Nanobody design against a Bacillota single-stranded DNA-binding protein

This site poses a problem of mixed chemistry: leucines, valines and an isoleucine lie among serines, threonines and acidic residues, across helices, a strand and loops. A binder has to cover the greasy patches without burying polar groups unpaired. The target is a single-stranded DNA-binding protein from Bacillota, possibly just one domain of it. All structures and binding effects here are computed estimates that only experiments could confirm.

Target sequence: MQQPNNYTATDIFEQAISVVNSLDSGTEFILKDLFTGVIWNEFQKSERLSVGTLFKNAVTGGVLQNKVENTGKSSSNSAVYKRK

Starting nanobody: QVQLVESGGGLVQAGGSLRLSCAASGRTSSIIAVGWFRQAQGKEREFVATIILRDGSTYYTNSVKGRFTISRDDATNTVYLQMNSLKPEDTAIYYCAALVQERDPDTGKLVLNLYWGQGTQVTVSS

The two are predicted to dock like this:
Amino acid sequence: MQQPNNYTATDIFEQAISVVNSLDSGTEFILKDLFTGVIWNEFQKSERLSVGTLFKNAVTGGVLQNKVENTGKSSSNSAVYKRK
Amino acid sequence: QVQLVESGGGLVQAGGSLRLSCAASGRTSSIIAVGWFRQAQGKEREFVATIILRDGSTYYTNSVKGRFTISRDDATNTVYLQMNSLKPEDTAIYYCAALVQERDPDTGKLVLNLYWGQGTQVTVSS
Repeated sequence: MQQPNNYTATDIFEQAISVVNSLDSGTEFILKDLFTGVIWNEFQKSERLSVGTLFKNAVTGGVLQNKVENTGKSSSNSAVYKRK
Repeated sequence: QVQLVESGGGLVQAGGSLRLSCAASGRTSSIIAVGWFRQAQGKEREFVATIILRDGSTYYTNSVKGRFTISRDDATNTVYLQMNSLKPEDTAIYYCAALVQERDPDTGKLVLNLYWGQGTQVTVSS
């Protein structure tokens, strides 16, 4: 009611995981593609960085390590991922 | 290509209910998720609710939790937003959007794209 609709990094992270689990092998994305852009733009820059770190850690050694790989960087310097 | 058509908007008294529909057509098997968003006059478009089609998981903005329910009917390729206990602050244009997995014609790679409906007006009188 009184606060902006500021989604927590944990809520966004859980949604990102669910979207990733629905992707076919070979699908390429950057993190914000897992959200509609509108949700992503509602975050402050520090929150976007925090979600990015959570996701990167999940890919490197967490729940996504067998599901997603980092394949490089986009022209905007966002990490590019691919569904295994 | 995916096309989305919203319906079910209208004028309702505070405390009332409405059900919005988002009918999808085209390559609907490529849809990963469907979301509802709203934009009140003079404000930015904001997230309301999302359903992930493969596992049925749902996510809601805090201001609608317990009042709104997103659901789907796979037989008709339609996603619904049941809005109960409506308040004047729920007044907005409501949009559905589909996150679609499809092949990029320039690169040949599978990617995610976003498609929007045209919106339906919901007005909640006090």

Numbering is sequential along each chain, with no antibody scheme applied. Every change is in the binder, and each mutant is compared with the parent sequence, the best design up to that point.

The first mutant is p.Leu110Trp/p.Leu112Glu, in CDR3. Leu110 rests on target Thr27 and pairs backbones with Glu28, while Leu112 touches target Leu23, Thr27 and Asp33. Predicted binding is greatly reduced. No reliable complex emerges; a carboxylate near Asp33 or the bulk of tryptophan could be responsible.

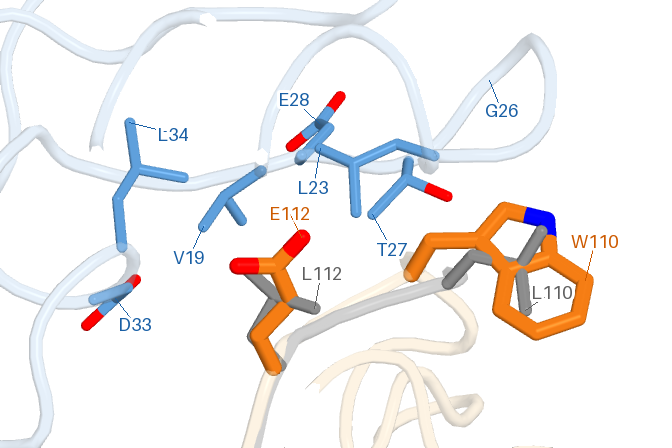
The p.Leu110Trp/p.Leu112Glu mutant is overlaid on the parent pose near target Leu23, Thr27, Glu28 and Asp33, with old side chains gray, new ones orange and target residues blue. Here and below, any dashes link polar atoms that lie close in one sampled model; only those that persist from model to model count as bonds in the text.

In p.Ile32Glu/p.Ile52Val, CDR1 gives up an isoleucine lying against target Ser22 and Leu23, and CDR2 one against Ser18. The mutant underperforms badly in silico. Its placement is uncertain, and although charge beside Leu23 is a plausible cause, the two changes cannot be separated.

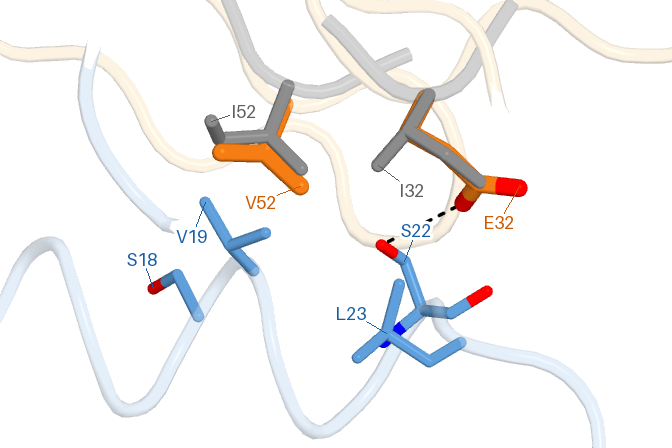
The p.Ile32Glu/p.Ile52Val changes are shown with target Ser18, Val19, Ser22 and Leu23.

The p.Leu114Glu change replaces a CDR3 leucine that contacts target Thr36. It is computed to be highly favorable, and joins the parent sequence. Glutamate keeps that contact and adds a hydrogen bond to the target's Gly37 backbone, probably satisfying a polar group that leucine cannot. Elsewhere, binder Leu112 trades Thr27 for Leu34, and binder Tyr59 leaves Glu14.

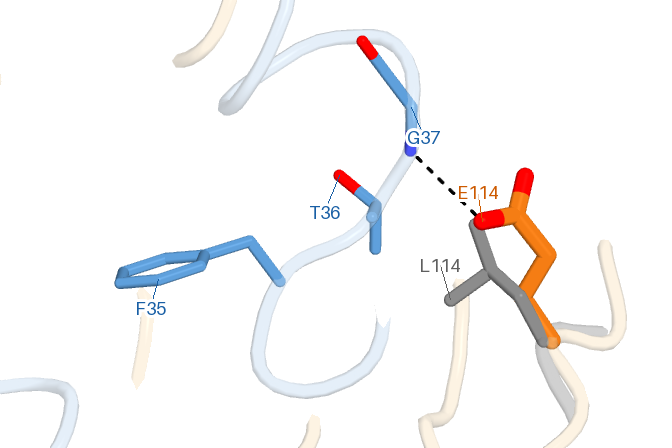
The p.Leu114Glu change is shown with target Phe35, Thr36 and Gly37.

With p.Arg54Lys, a CDR2 arginine resting on target Ser22 becomes another long cation. Predicted binding is essentially unchanged, so the parent stays. Lysine makes the same contact, suggesting that the guanidinium group adds little.

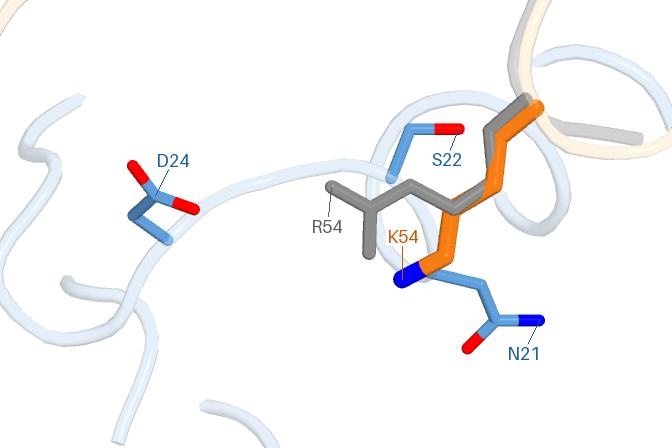
The p.Arg54Lys change is shown with target Asn21, Ser22 and Asp24.

The p.Ile52Arg mutant puts a charge where isoleucine meets target Ser18. It underperforms in silico. Arginine hydrogen-bonds to Ser18, but binder Ile32 loses Ser22 and Leu23, and binder Phe37 loses Thr36. The longer side chain appears to disturb more packing than its bond is worth.

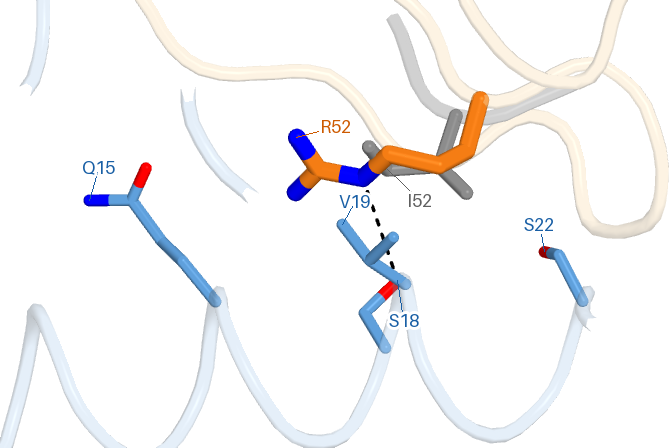
The p.Ile52Arg change is shown with target Gln15, Ser18, Val19 and Ser22.

Next, p.Arg54Lys/p.Ser57Tyr alters the arginine on target Ser22 together with a serine that hydrogen-bonds to target Ser18. Predicted binding is improved, and both changes are carried forward. Tyr57 lies along the target helix over Glu14, Gln15 and Ser18, and Lys54 bonds to the Asn21 backbone. Binder Ile52 also reaches Val19, while Tyr59 moves from Gln15 to Tyr7 and Asp11. Since lysine alone was neutral, the ring's broader coverage is the likelier cause, though Tyr57 is never tested alone.

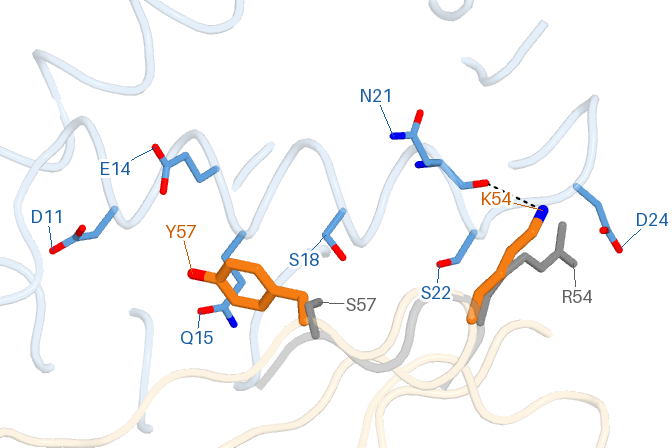
The p.Arg54Lys/p.Ser57Tyr changes are shown with target Glu14, Gln15, Ser18, Asn21 and Ser22.

The p.Tyr59Trp change replaces a CDR2 tyrosine that now touches target Tyr7 and Asp11 and hydrogen-bonds to Asp11 and the Asn6 backbone. The computed effect is neutral, and tyrosine is retained. Tryptophan preserves the packing without those bonds, so they may be dispensable.

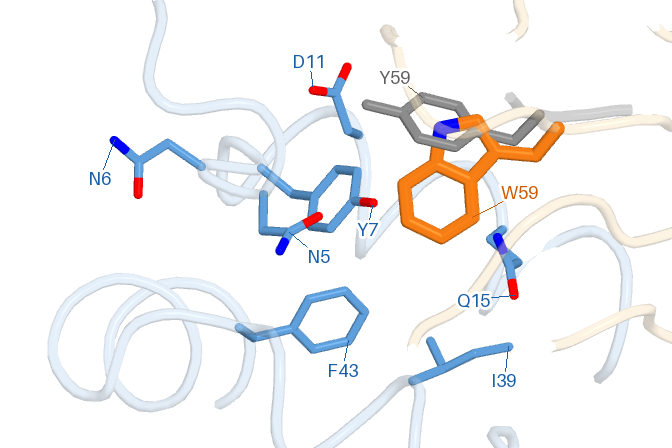
The p.Tyr59Trp change is shown with target Asn6, Tyr7 and Asp11.

In p.Tyr59Leu/p.Val111Gln, the same tyrosine is replaced along with a CDR3 valine that only grazes target Thr27 and Glu28. This pair is computed to be unfavorable. Leu59 still touches Tyr7 and Asp11, without hydrogen bonds, and Gln111 remains peripheral. Leucine's shorter, branched shape may fit poorly, or glutamine may unsettle CDR3; the contacts do not say which.

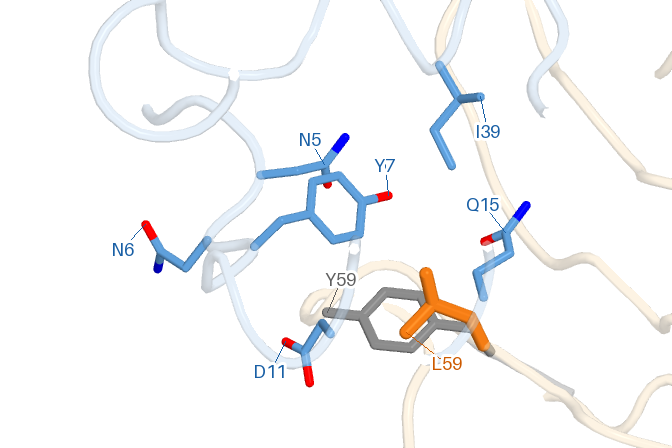
The p.Tyr59Leu change is shown with target Asn6, Tyr7 and Asp11.

The p.Ile32Arg/p.Leu112Val mutant alters both sides of target Leu23: Ile32 touches it and Ser22, and Leu112 touches it, Asp33 and Leu34. Predicted binding stays about level, and neither change is kept. Arg32 leaves Leu23 but bonds to the Ser22 backbone and forms a salt bridge with target Asp24, while Val112 retains only Leu23. Polar gains may be offsetting lost packing.

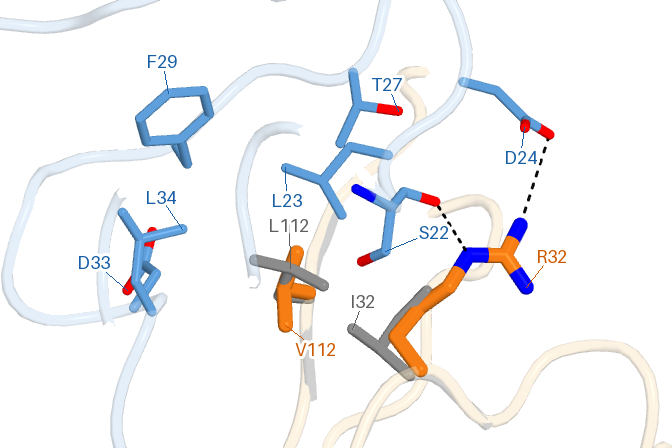
The p.Ile32Arg/p.Leu112Val changes are shown with target Ser22, Leu23, Asp24, Asp33 and Leu34.

With p.Ile32Phe, a ring replaces the isoleucine on target Ser22 and Leu23. Predicted binding is sharply reduced. Phenylalanine keeps both contacts and adds Val19, while binder Leu99 slips from Leu34 toward Phe35 and Thr36. A rigid ring may be too wide here, despite touching more of the target.

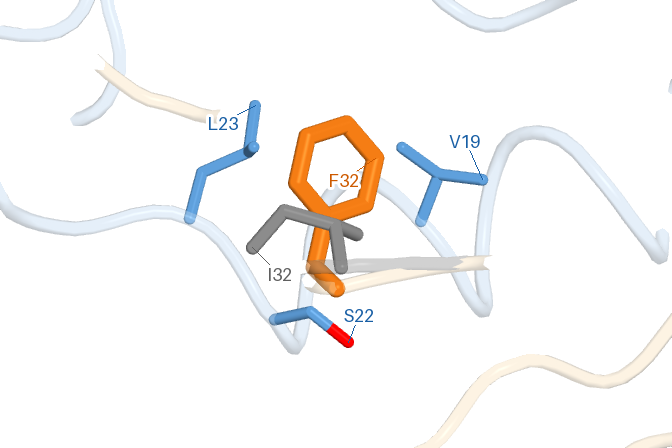
The p.Ile32Phe change is shown with target Val19, Ser22 and Leu23.

The p.Ile32Phe/p.Leu112Tyr mutant also replaces the leucine contacting target Leu23, Asp33 and Leu34. It underperforms by a wide margin in silico. No dependable pose is found, consistent with crowding around Leu23, although Phe32 alone is already very costly in the predictions.

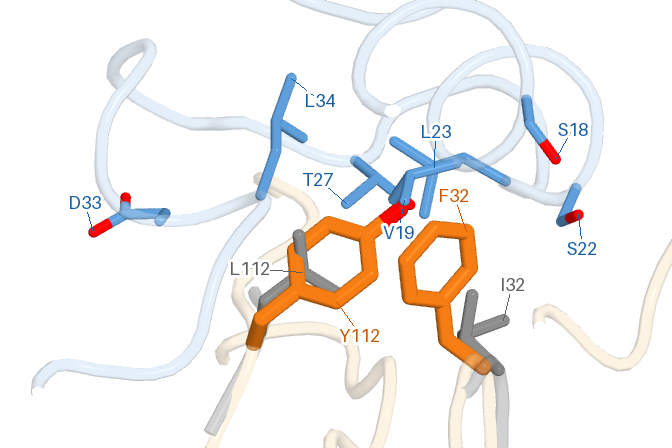
The p.Ile32Phe/p.Leu112Tyr mutant is overlaid on the parent pose near target Ser22, Leu23, Asp33 and Leu34.

The p.Leu99Asp change exchanges a CDR3 leucine resting on target Leu34 for a short acid. It is computed to be strongly unfavorable. Aspartate hardly reaches Leu34, Phe35 or Thr36, so a nonpolar contact is lost and a charge is probably left unpaired. New framework hydrogen bonds to target Pro4 and Asn5 do not make up for it.

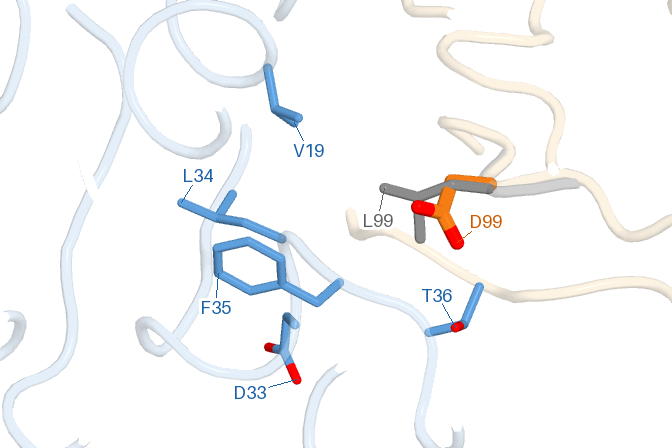
The p.Leu99Asp change is shown with target Leu34, Phe35 and Thr36.

In p.Leu112Trp, the side chain against target Leu23, Asp33 and Leu34 is enlarged on its own. Predicted binding falls steeply. Tryptophan keeps these partners and adds Phe29, but binder Ile32 loses Leu23, Ile52 loses Val19 and Tyr57 loses Glu14. The indole seems to wedge the other loops away from the helix.

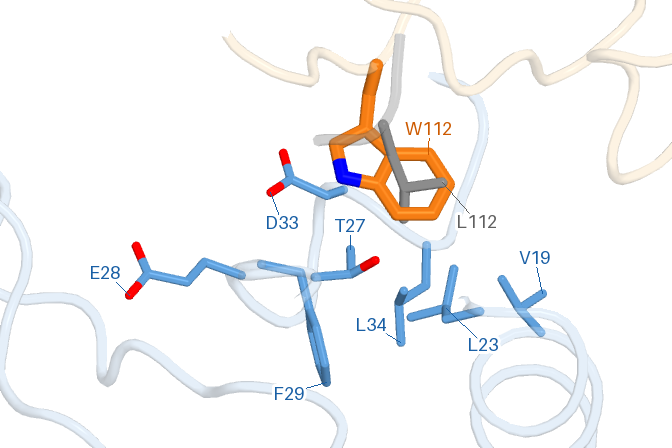
The p.Leu112Trp change is shown with target Leu23, Phe29, Asp33 and Leu34.

The p.Leu112Gly/p.Glu114Val mutant removes that leucine's side chain and replaces the glutamate engaging target Thr36 and Gly37. In silico, it greatly underperforms the parent sequence. The complex cannot be placed with confidence, perhaps because CDR3 gives up nonpolar packing and a polar anchor at once.

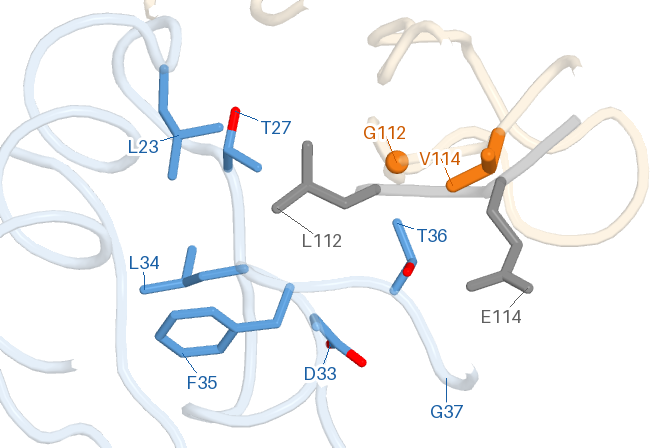
The p.Leu112Gly/p.Glu114Val changes are shown with target Leu23, Leu34, Thr36 and Gly37.

The p.Lys54Gln change neutralizes the residue that touches target Ser22 and bonds to the Asn21 backbone. Predicted binding is effectively unchanged, and lysine stays. Glutamine reproduces both interactions, so positive charge seems unnecessary.

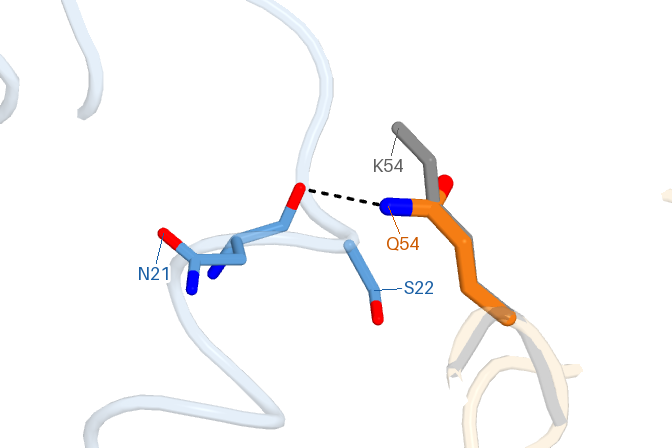
The p.Lys54Gln change is shown with target Asn21 and Ser22.

With p.Tyr59Met, a flexible chain replaces the ring engaging target Asn6, Tyr7 and Asp11. The mutant performs much like its parent in silico and is not adopted. Methionine holds only Tyr7, which also gains a hydrogen bond from binder Thr61. Neither the ring nor its hydroxyl appears essential.

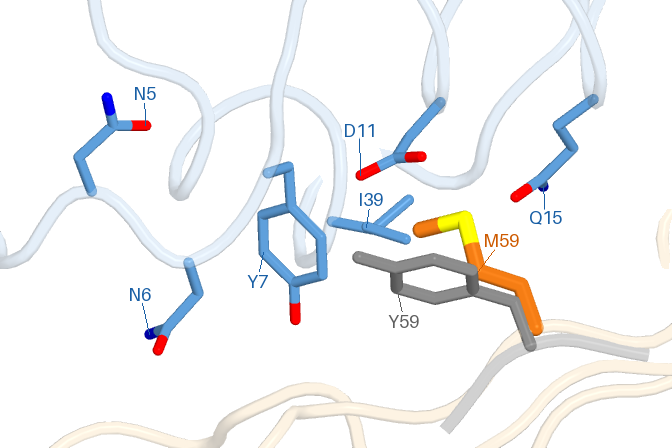
The p.Tyr59Met change is shown with target Asn6, Tyr7 and Asp11.

The best design overall is p.Arg54Lys/p.Ser57Tyr/p.Leu114Glu, which far outperforms the starting nanobody in silico and has a confidently modelled interface.

Final sequence: QVQLVESGGGLVQAGGSLRLSCAASGRTSSIIAVGWFRQAQGKEREFVATIILKDGYTYYTNSVKGRFTISRDDATNTVYLQMNSLKPEDTAIYYCAALVQERDPDTGKLVLNEYWGQGTQVTVSS

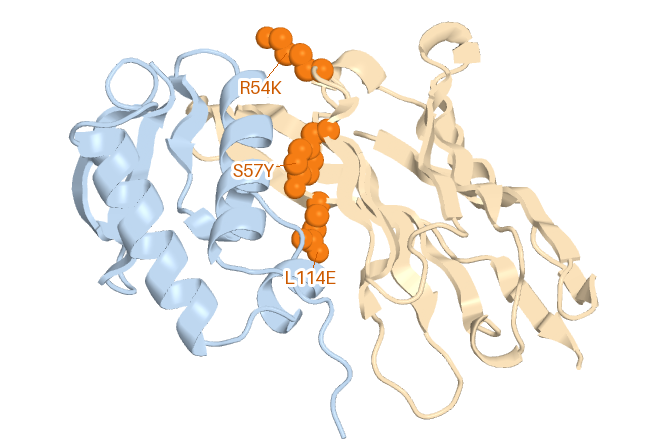
The final complex is shown with the target pale blue, the binder pale orange, and the side chains changed by p.Arg54Lys/p.Ser57Tyr/p.Leu114Glu as orange spheres.

The predictions favor medium-sized aliphatic side chains at binder positions 32, 52, 99 and 112, covering target Val19, Leu23 and Leu34. Around that center, they favor glutamate at 114 to meet the Gly37 backbone and, probably, tyrosine at 57 along the helix. Position 54 accepts arginine, lysine or glutamine, and 59 accepts tyrosine, tryptophan or methionine.

The modelled interface also includes binder Gln101 bonding to target Asp24 and Thr27, Lys109 and the Leu110 backbone pairing with Glu28, and framework Phe37, Phe47 and Trp116 covering the patch at Val38 and Ile39. None of these is varied alone, so their individual worth is unknown.

The computed results argue against aromatic bulk at 32 or 112, arginine at 52 and aspartate at 99. Charge appears acceptable where it finds a partner without disturbing its neighbors, and an added contact is a poor bargain when it displaces the packing around target Leu23 and Leu34.